Side-chain replacements in a nanobody against a MarR family regulator

The target was a MarR family transcriptional regulator from Mammaliicoccus.

Target sequence: MENIIHYELLKKDIFNNIFDETQLKRMDILTLYHLAEMNEDEVYVRKLRKLMFDPSSSELTGALKTLENLNYFKKVRDPLDERSVILKNIDYEAINSTLCICKNITVDHLDRFDSDEEKTVL

Starting nanobody, numbered sequentially along the chain: EVQLLESGGGEVQPGGSLRLSCAASGFTVSNSFLSWYRQAPGKQREWVSVIVGGGIIRYAESVKGRFTISRDNAKNTLYLQMSSLRAEDTAVYYCVRYERDRDEDDFDETPYWGQGTLVTVKP

A model of the two together, with the target as the first chain:
Amino acid sequence: MENIIHYELLKKDIFNNIFDETQLKRMDILTLYHLAEMNEDEVYVRKLRKLMFDPSSSELTGALKTLENLNYFKKVRDPLDERSVILKNIDYEAINSTLCICKNITVDHLDRFDSDEEKTVL
Amino acid sequence: EVQLLESGGGEVQPGGSLRLSCAASGFTVSNSFLSWYRQAPGKQREWVSVIVGGGIIRYAESVKGRFTISRDNAKNTLYLQMSSLRAEDTAVYYCVRYERDRDEDDFDETPYWGQGTLVTVKP
């Protein structure tokens, strides 16, 4: 029980720290991660959603809007199916660079916890 | 109240340089989600550059190598240093802030736009 609560508090603290430094939310980061793992020239949003274990529609829509505003890709409608959204012009170099920044923030935060002994809590 | 005030626009010859400023009030520019956009006469608004937090800086392909986005946290001001200007860069330039809430369930993001500053590159 306490280990589960510590994981929840640590997770929240890490994502809060990433947000304070980058303005990226958890869903933004997860979306970038899965795009990098797919490494495809064009990605159907429904395929992405399935690989992300079907996040809520509003969470993913918000992340896609943010990431398009950052110009990691463009959202376009499938000309053969107007209800389908495709991600095109995906900038994998920028995606991987951003994931590296988030990783460095995470590692720095975890190193502080390791230095402070395991029983230190917020 | 959030306010964004652009300045530094004007007329310049091709190949010239200008620095645009965006003075911010109502929030701090450090670790903020800030962009420059531009709109040429008769065209749609076009993304130019973004700076997010302390580490993410990106540029539109049309301006890479010529424009530099930066900020001065002490003056609470965003900048766009433009060099090697071309006639195609003639536009009204807007400073834009995206307010983001830490709450995972809040997905509404309304951008705050400045009034714009005109840059004219003579033909």

Every structure and binding outcome described here was predicted by computation, and none was measured.

The first candidate combined p.Val52Leu and p.Gly53Glu in the binder's CDR2. Val52 had rested against target Thr22, Gln23 and Leu70, while Gly53 grazed target Glu21 and Thr22. Evaluated together, the replacements badly hurt predicted binding, so the starting design remained the incumbent, the best so far. No reliable complex emerged, possibly because the larger side chains lacked room.

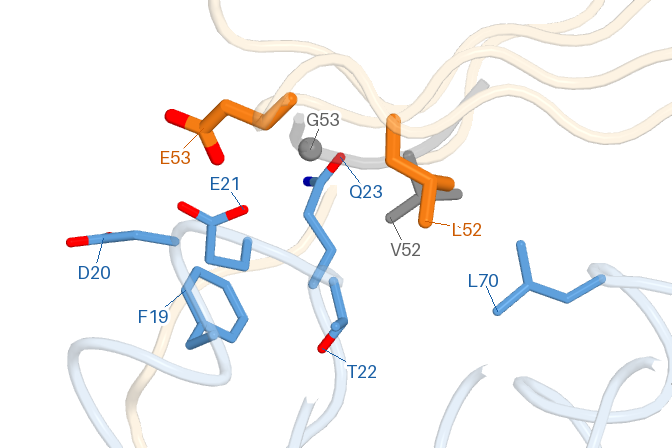
Replacements p.Val52Leu and p.Gly53Glu, with old side chains in gray, new ones in orange and target residues, including Glu21, Thr22 and Leu70, in blue. These views use one predicted model apiece and draw its polar contacts as dashes; the text counts only contacts that most of the models share.

The next candidate paired p.Gly53Leu with p.Arg102Asn. In CDR3, Arg102 had touched target Asn16 and Phe19 and formed a salt bridge with target Asp20. In the screen, the pair was predicted to weaken binding and was dropped. The binder could not be placed with confidence; crowding at position 53 and the lost positive charge were both plausible causes.

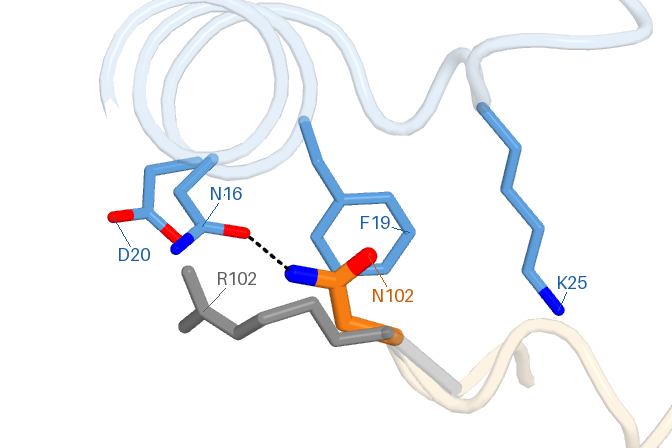
Replacement p.Arg102Asn beside target Asn16, Phe19 and Asp20.

Replacements p.Arg100Tyr and p.Asp106Glu both fell in CDR3. Arg100 had lain against target Phe19, Lys25 and Thr66, hydrogen-bonded to Thr66 and the Gln23 backbone, and paired with Asp28. Binder Asp106 had a backbone hydrogen bond to target Lys25. The changes greatly weakened modelled binding and were rejected. No dependable pose resulted, perhaps because tyrosine could not reproduce arginine's charged hydrogen-bond network.

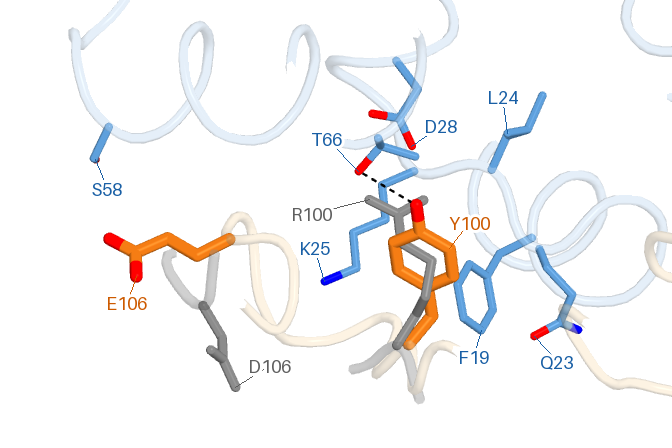
Replacements p.Arg100Tyr and p.Asp106Glu near target Phe19, Lys25, Asp28 and Thr66.

Next came p.Arg58Lys and p.Asp101Ser. Binder Arg58 had bonded to the backbone of target Leu70 and Asn71, touched Tyr72 and Ala94, and paired with Asp91; binder Asp101 had a backbone hydrogen bond to target Lys25. Introducing both raised predicted affinity, and this candidate became the incumbent. Lys58 kept the salt bridge and the bond to target Asn71, and Ser101 kept the backbone bond. Such similar contacts did not explain the gain or show which replacement supplied it.

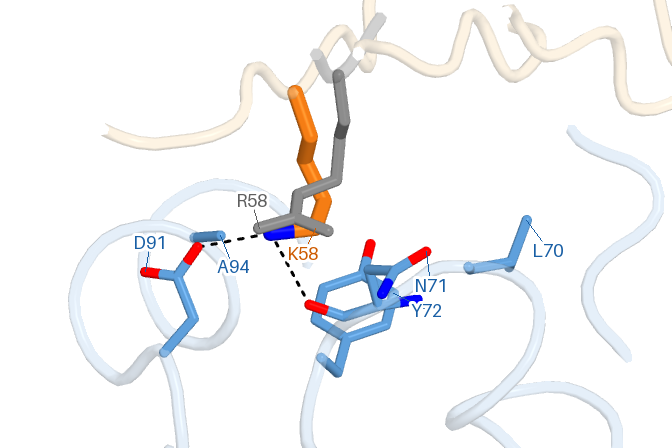
Replacement p.Arg58Lys beside target Asn71, Tyr72 and Asp91.

On that background, p.Arg100Lys changed the partner of target Asp28, and p.Phe107Glu removed a ring lying against target Ser58, Glu59 and Gly62. The binder showed a computed loss in affinity, and the incumbent stayed. Lys100 still bonded to target Thr66 but lost the salt bridge, while Glu107 found no lasting contact. Lysine may have been too short, and glutamate may have been repelled by target Glu59.

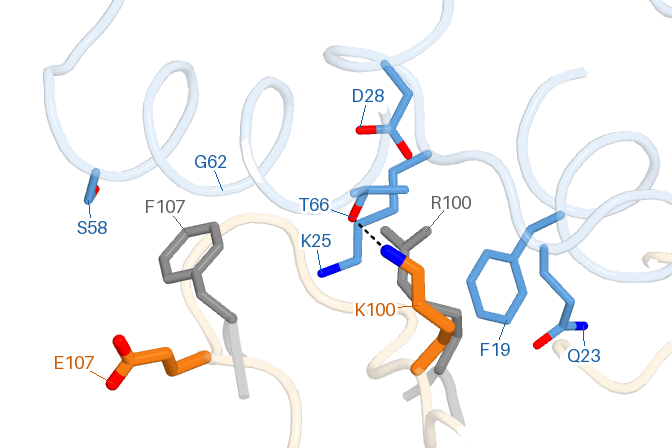
Replacements p.Arg100Lys and p.Phe107Glu near target Asp28, Ser58, Gly62 and Thr66.

The single replacement p.Ser32Ala altered a CDR1 residue with no consistent target contact. On evaluation, it helped predicted binding and joined the incumbent. Ala32 only brushed target Gln23, too little to account for the result; an effect on the loop's shape was one possibility.

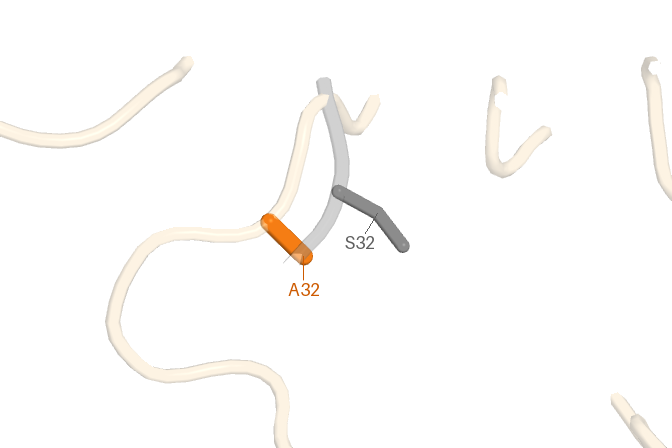
Replacement p.Ser32Ala, with no target residue near enough to draw.

Another candidate carried p.Asn31Arg and p.Phe107Asn. Asn31 had bonded to the backbone of target Asp20 and touched Glu21, while binder Phe107 lay against target Ser58 and Glu59. The screen predicted roughly unchanged binding, and neither was kept. Arg31 formed a salt bridge with target Glu21, and Asn107 bonded to the backbone of target Ser58 and touched Gly62. The new interactions may simply have balanced those given up.

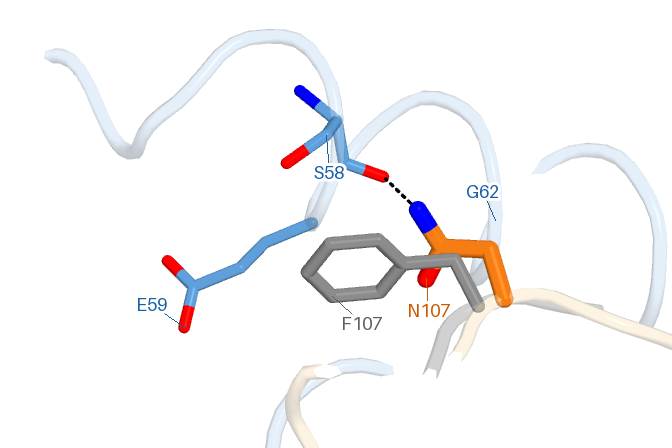
Replacement p.Phe107Asn beside target Ser58, Glu59 and Gly62.

Replacements p.Ile56Arg and p.Tyr98Leu changed residues that had leaned on target Thr22 and Asn69, respectively. They sharply weakened predicted binding and were discarded. With no trustworthy pose, the cause remained open: a long charged chain may have fitted poorly at 56, or position 98 may have needed its ring.

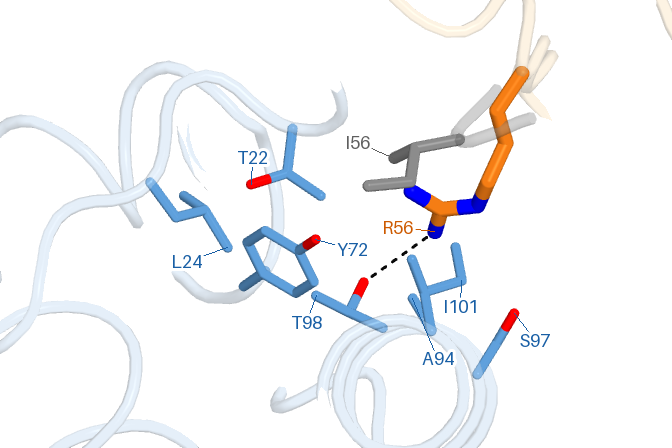
Replacement p.Ile56Arg near target Thr22, Leu24, Tyr72 and Thr98.

Tested alone, p.Tyr98Phe removed the hydroxyl from the ring touching target Asn69. Introducing it kept predicted affinity about level, and the incumbent retained tyrosine. Phe98 made the same contact, suggesting that the hydroxyl contributed little.

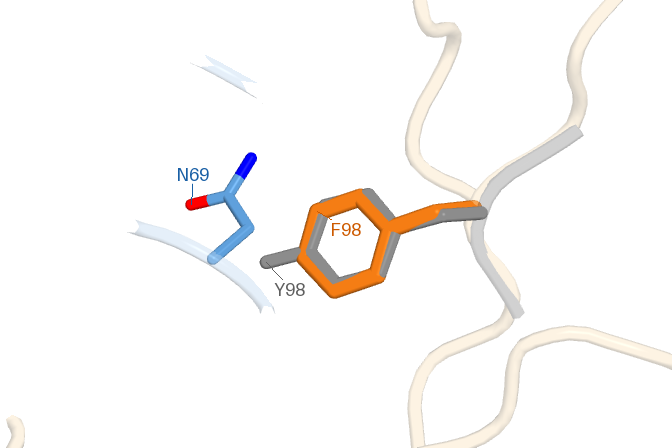
Replacement p.Tyr98Phe beside target Asn69.

Then p.Gly53Ser was paired with p.Phe107His. The glycine had skimmed target Glu21 and Thr22, and the phenylalanine had covered target Ser58 and Glu59. The candidate showed a large predicted loss in affinity and was set aside. Ser53 touched target Glu21, while His107 kept the ring's contacts and added a bond to the backbone of target Ser58. Binder Asn31 and Phe33 lost their packing against target Glu21 and Gln23, so even a small side chain at 53 may have displaced its neighbours.

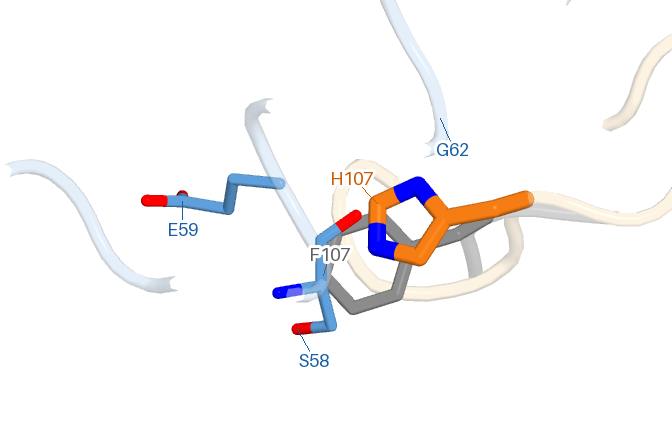
Replacement p.Phe107His beside target Ser58, Glu59 and Gly62.

Replacement p.Val52Ala shortened a side chain that, in the incumbent, only lightly met target Thr22 and Leu70. Evaluated alone, it hurt predicted binding, and the incumbent stood. Ala52 made the same faint contacts, leaving the loss without a clear structural explanation.

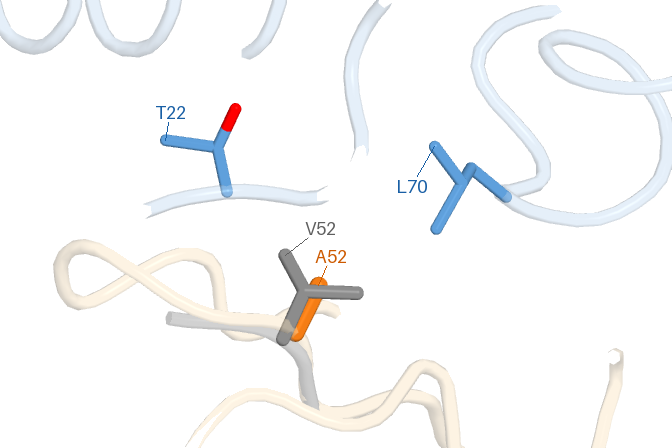
Replacement p.Val52Ala near target Thr22 and Leu70.

The following candidate combined p.Arg100Lys with p.Ser101Asp. Arg100 had held its network around target Gln23, Asp28 and Thr66, and Ser101 its backbone bond to target Lys25. The pair was predicted to weaken binding severely and was rejected. No credible complex formed. Aspartate at 101 had been compatible with the starting pose, so the loss of arginine was the likelier cause, though both could have contributed.

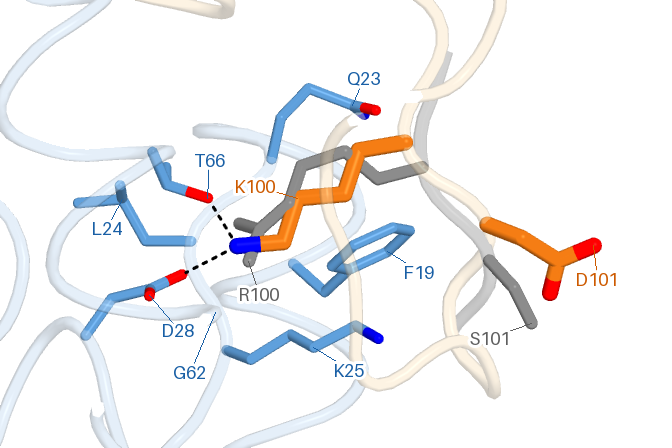
Replacements p.Arg100Lys and p.Ser101Asp near target Gln23, Lys25, Asp28 and Thr66.

In CDR2, p.Val52Ala was next combined with p.Gly55Arg. Val52 had grazed target Thr22 and Leu70, and Gly55 had just reached target Ile101. Together they greatly strengthened modelled binding, and both entered the incumbent. Arg55 lay against target Glu21 and Ile101, making a salt bridge and a backbone-to-backbone hydrogen bond with Glu21. Ala52 met target Gln23, and binder Gly54 gained a backbone bond to target Asp20. Since p.Val52Ala alone had been unfavorable, arginine probably drove the gain by complementing this acidic patch.

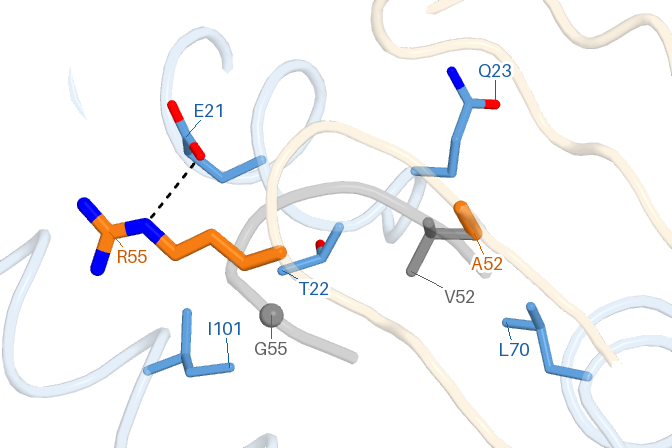
Replacements p.Val52Ala and p.Gly55Arg near target Glu21, Gln23 and Ile101.

Replacements p.Gly53Phe and p.Arg102Gln followed. Gly53 had lightly touched the target from Asp20 to Gln23, while Arg102 engaged target Asn16, Phe19 and Asp20. Introducing them steeply lowered predicted affinity, and neither was kept. The pose was uncertain, but a bulky ring probably lacked space at 53, and neutral glutamine could not sustain the salt bridge to target Asp20.

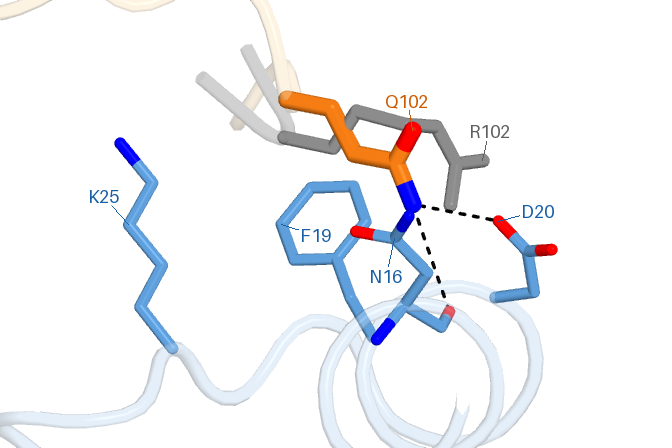
Replacement p.Arg102Gln beside target Asn16, Phe19 and Asp20.

In another pairing, p.Arg55Ile replaced the partner of target Glu21, and p.Asp103Thr changed a residue with a backbone bond to target Lys25. The binder showed a predicted loss in affinity against the incumbent, which remained. Ile55 preserved the packing and backbone bond but lacked the salt bridge, and Thr103 had no stable contact. This fitted a role for charge at 55, although the two effects were not separated.

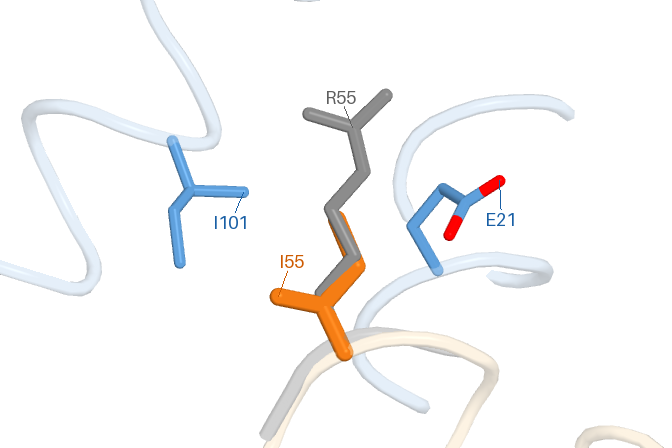
Replacement p.Arg55Ile beside target Glu21 and Ile101.

A further candidate carried p.Gly54Arg and p.Lys58Phe. Gly54 had bonded to the backbone of target Asp20 and Glu21, and Lys58 had engaged target Asn71, Tyr72, Asp91 and Ala94. On evaluation, the pair neither helped nor hurt predicted binding appreciably and was not adopted. Arg54 kept the backbone bonds and added a salt bridge to target Glu21, whereas Phe58 retained only target Tyr72 and Ala94. A charge pair gained may have offset one lost.

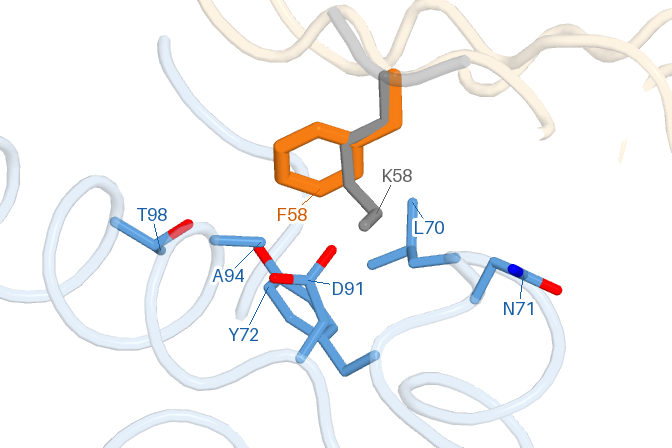
Replacement p.Lys58Phe near target Asn71, Tyr72, Asp91 and Ala94.

In CDR3, p.Glu104Tyr accompanied p.Phe107Pro. Glu104 had touched target Lys25 and Arg26, bonding to the latter's backbone, and Phe107 had rested on target Ser58 and Glu59. The screen predicted weaker binding, so both were dropped. Neither new residue held a contact, and binder Asp103 and Asp106 lost their bonds to target Lys25. Proline's rigid backbone, or the removal of an acid beside basic target residues, may have shifted the loop.

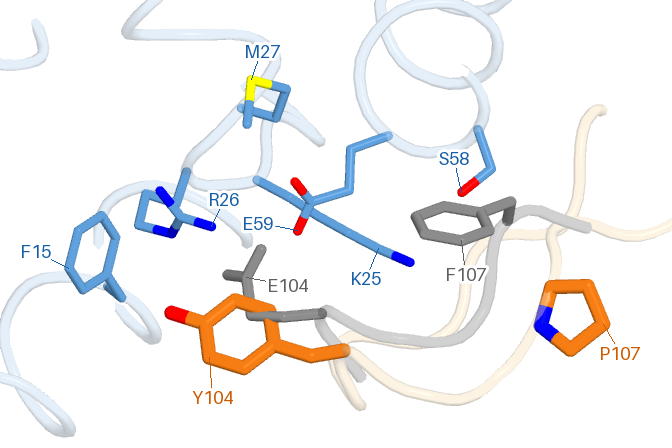
Replacements p.Glu104Tyr and p.Phe107Pro near target Lys25, Arg26, Ser58 and Glu59.

Replacements p.Gly53Lys and p.Ile56Trp enlarged two CDR2 residues. Gly53 had skirted target Asp20 through Gln23, and Ile56 had touched target Thr22 and Thr98. They greatly weakened computed binding and were rejected. No reliable pose was found, and overcrowding was a plausible reason.

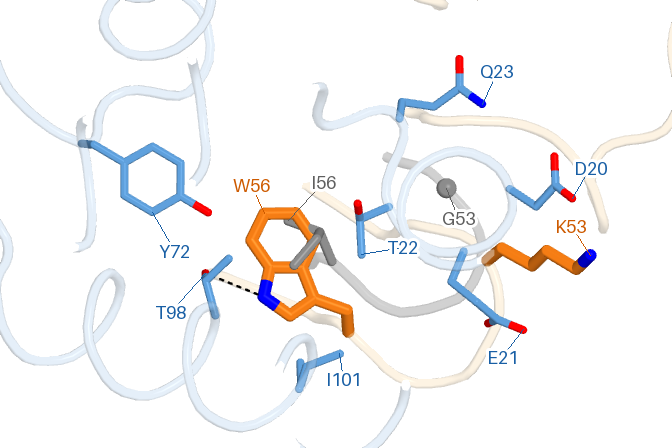
Replacements p.Ile56Trp and p.Gly53Lys near target Glu21, Thr22, Tyr72 and Thr98.

The best design overall carried p.Ser32Ala, p.Val52Ala, p.Gly55Arg, p.Arg58Lys and p.Asp101Ser. It was predicted to bind far better than the starting nanobody, with a confidently modelled interface.

Final sequence: EVQLLESGGGEVQPGGSLRLSCAASGFTVSNAFLSWYRQAPGKQREWVSVIAGGRIIKYAESVKGRFTISRDNAKNTLYLQMSSLRAEDTAVYYCVRYERSRDEDDFDETPYWGQGTLVTVKP

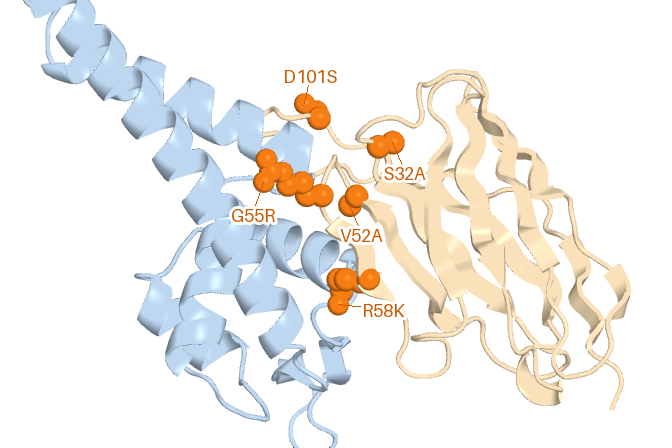
The final complex, with the target in pale blue, the binder in pale orange and side chains differing from the start as orange spheres.

Taken together, the predictions favored a CDR2 that lay close along target Asp20 to Gln23, with backbone hydrogen bonds from binder positions 54 and 55 and an arginine at 55 paired with target Glu21. They favored glycine at 53: every candidate with a side chain there lost ground, although each also carried another replacement. Alanine at 52 was part of a gain only alongside Arg55. Alanine suited position 32, and Lys58, which arrived with Ser101, preserved the pairing with target Asp91.

In CDR3, the favored designs kept Arg100 and Arg102 facing target Asp28 and Asp20, along with backbone bonds to target Lys25. Either tyrosine or phenylalanine served at 98. Phenylalanine remained at 107, though a candidate with asparagine there held level. With the caution that paired replacements shared the blame, the predictions argued against filling position 53, enlarging Ile56, placing glutamate or proline at 107, and giving up either of those arginines, even for lysine at 100.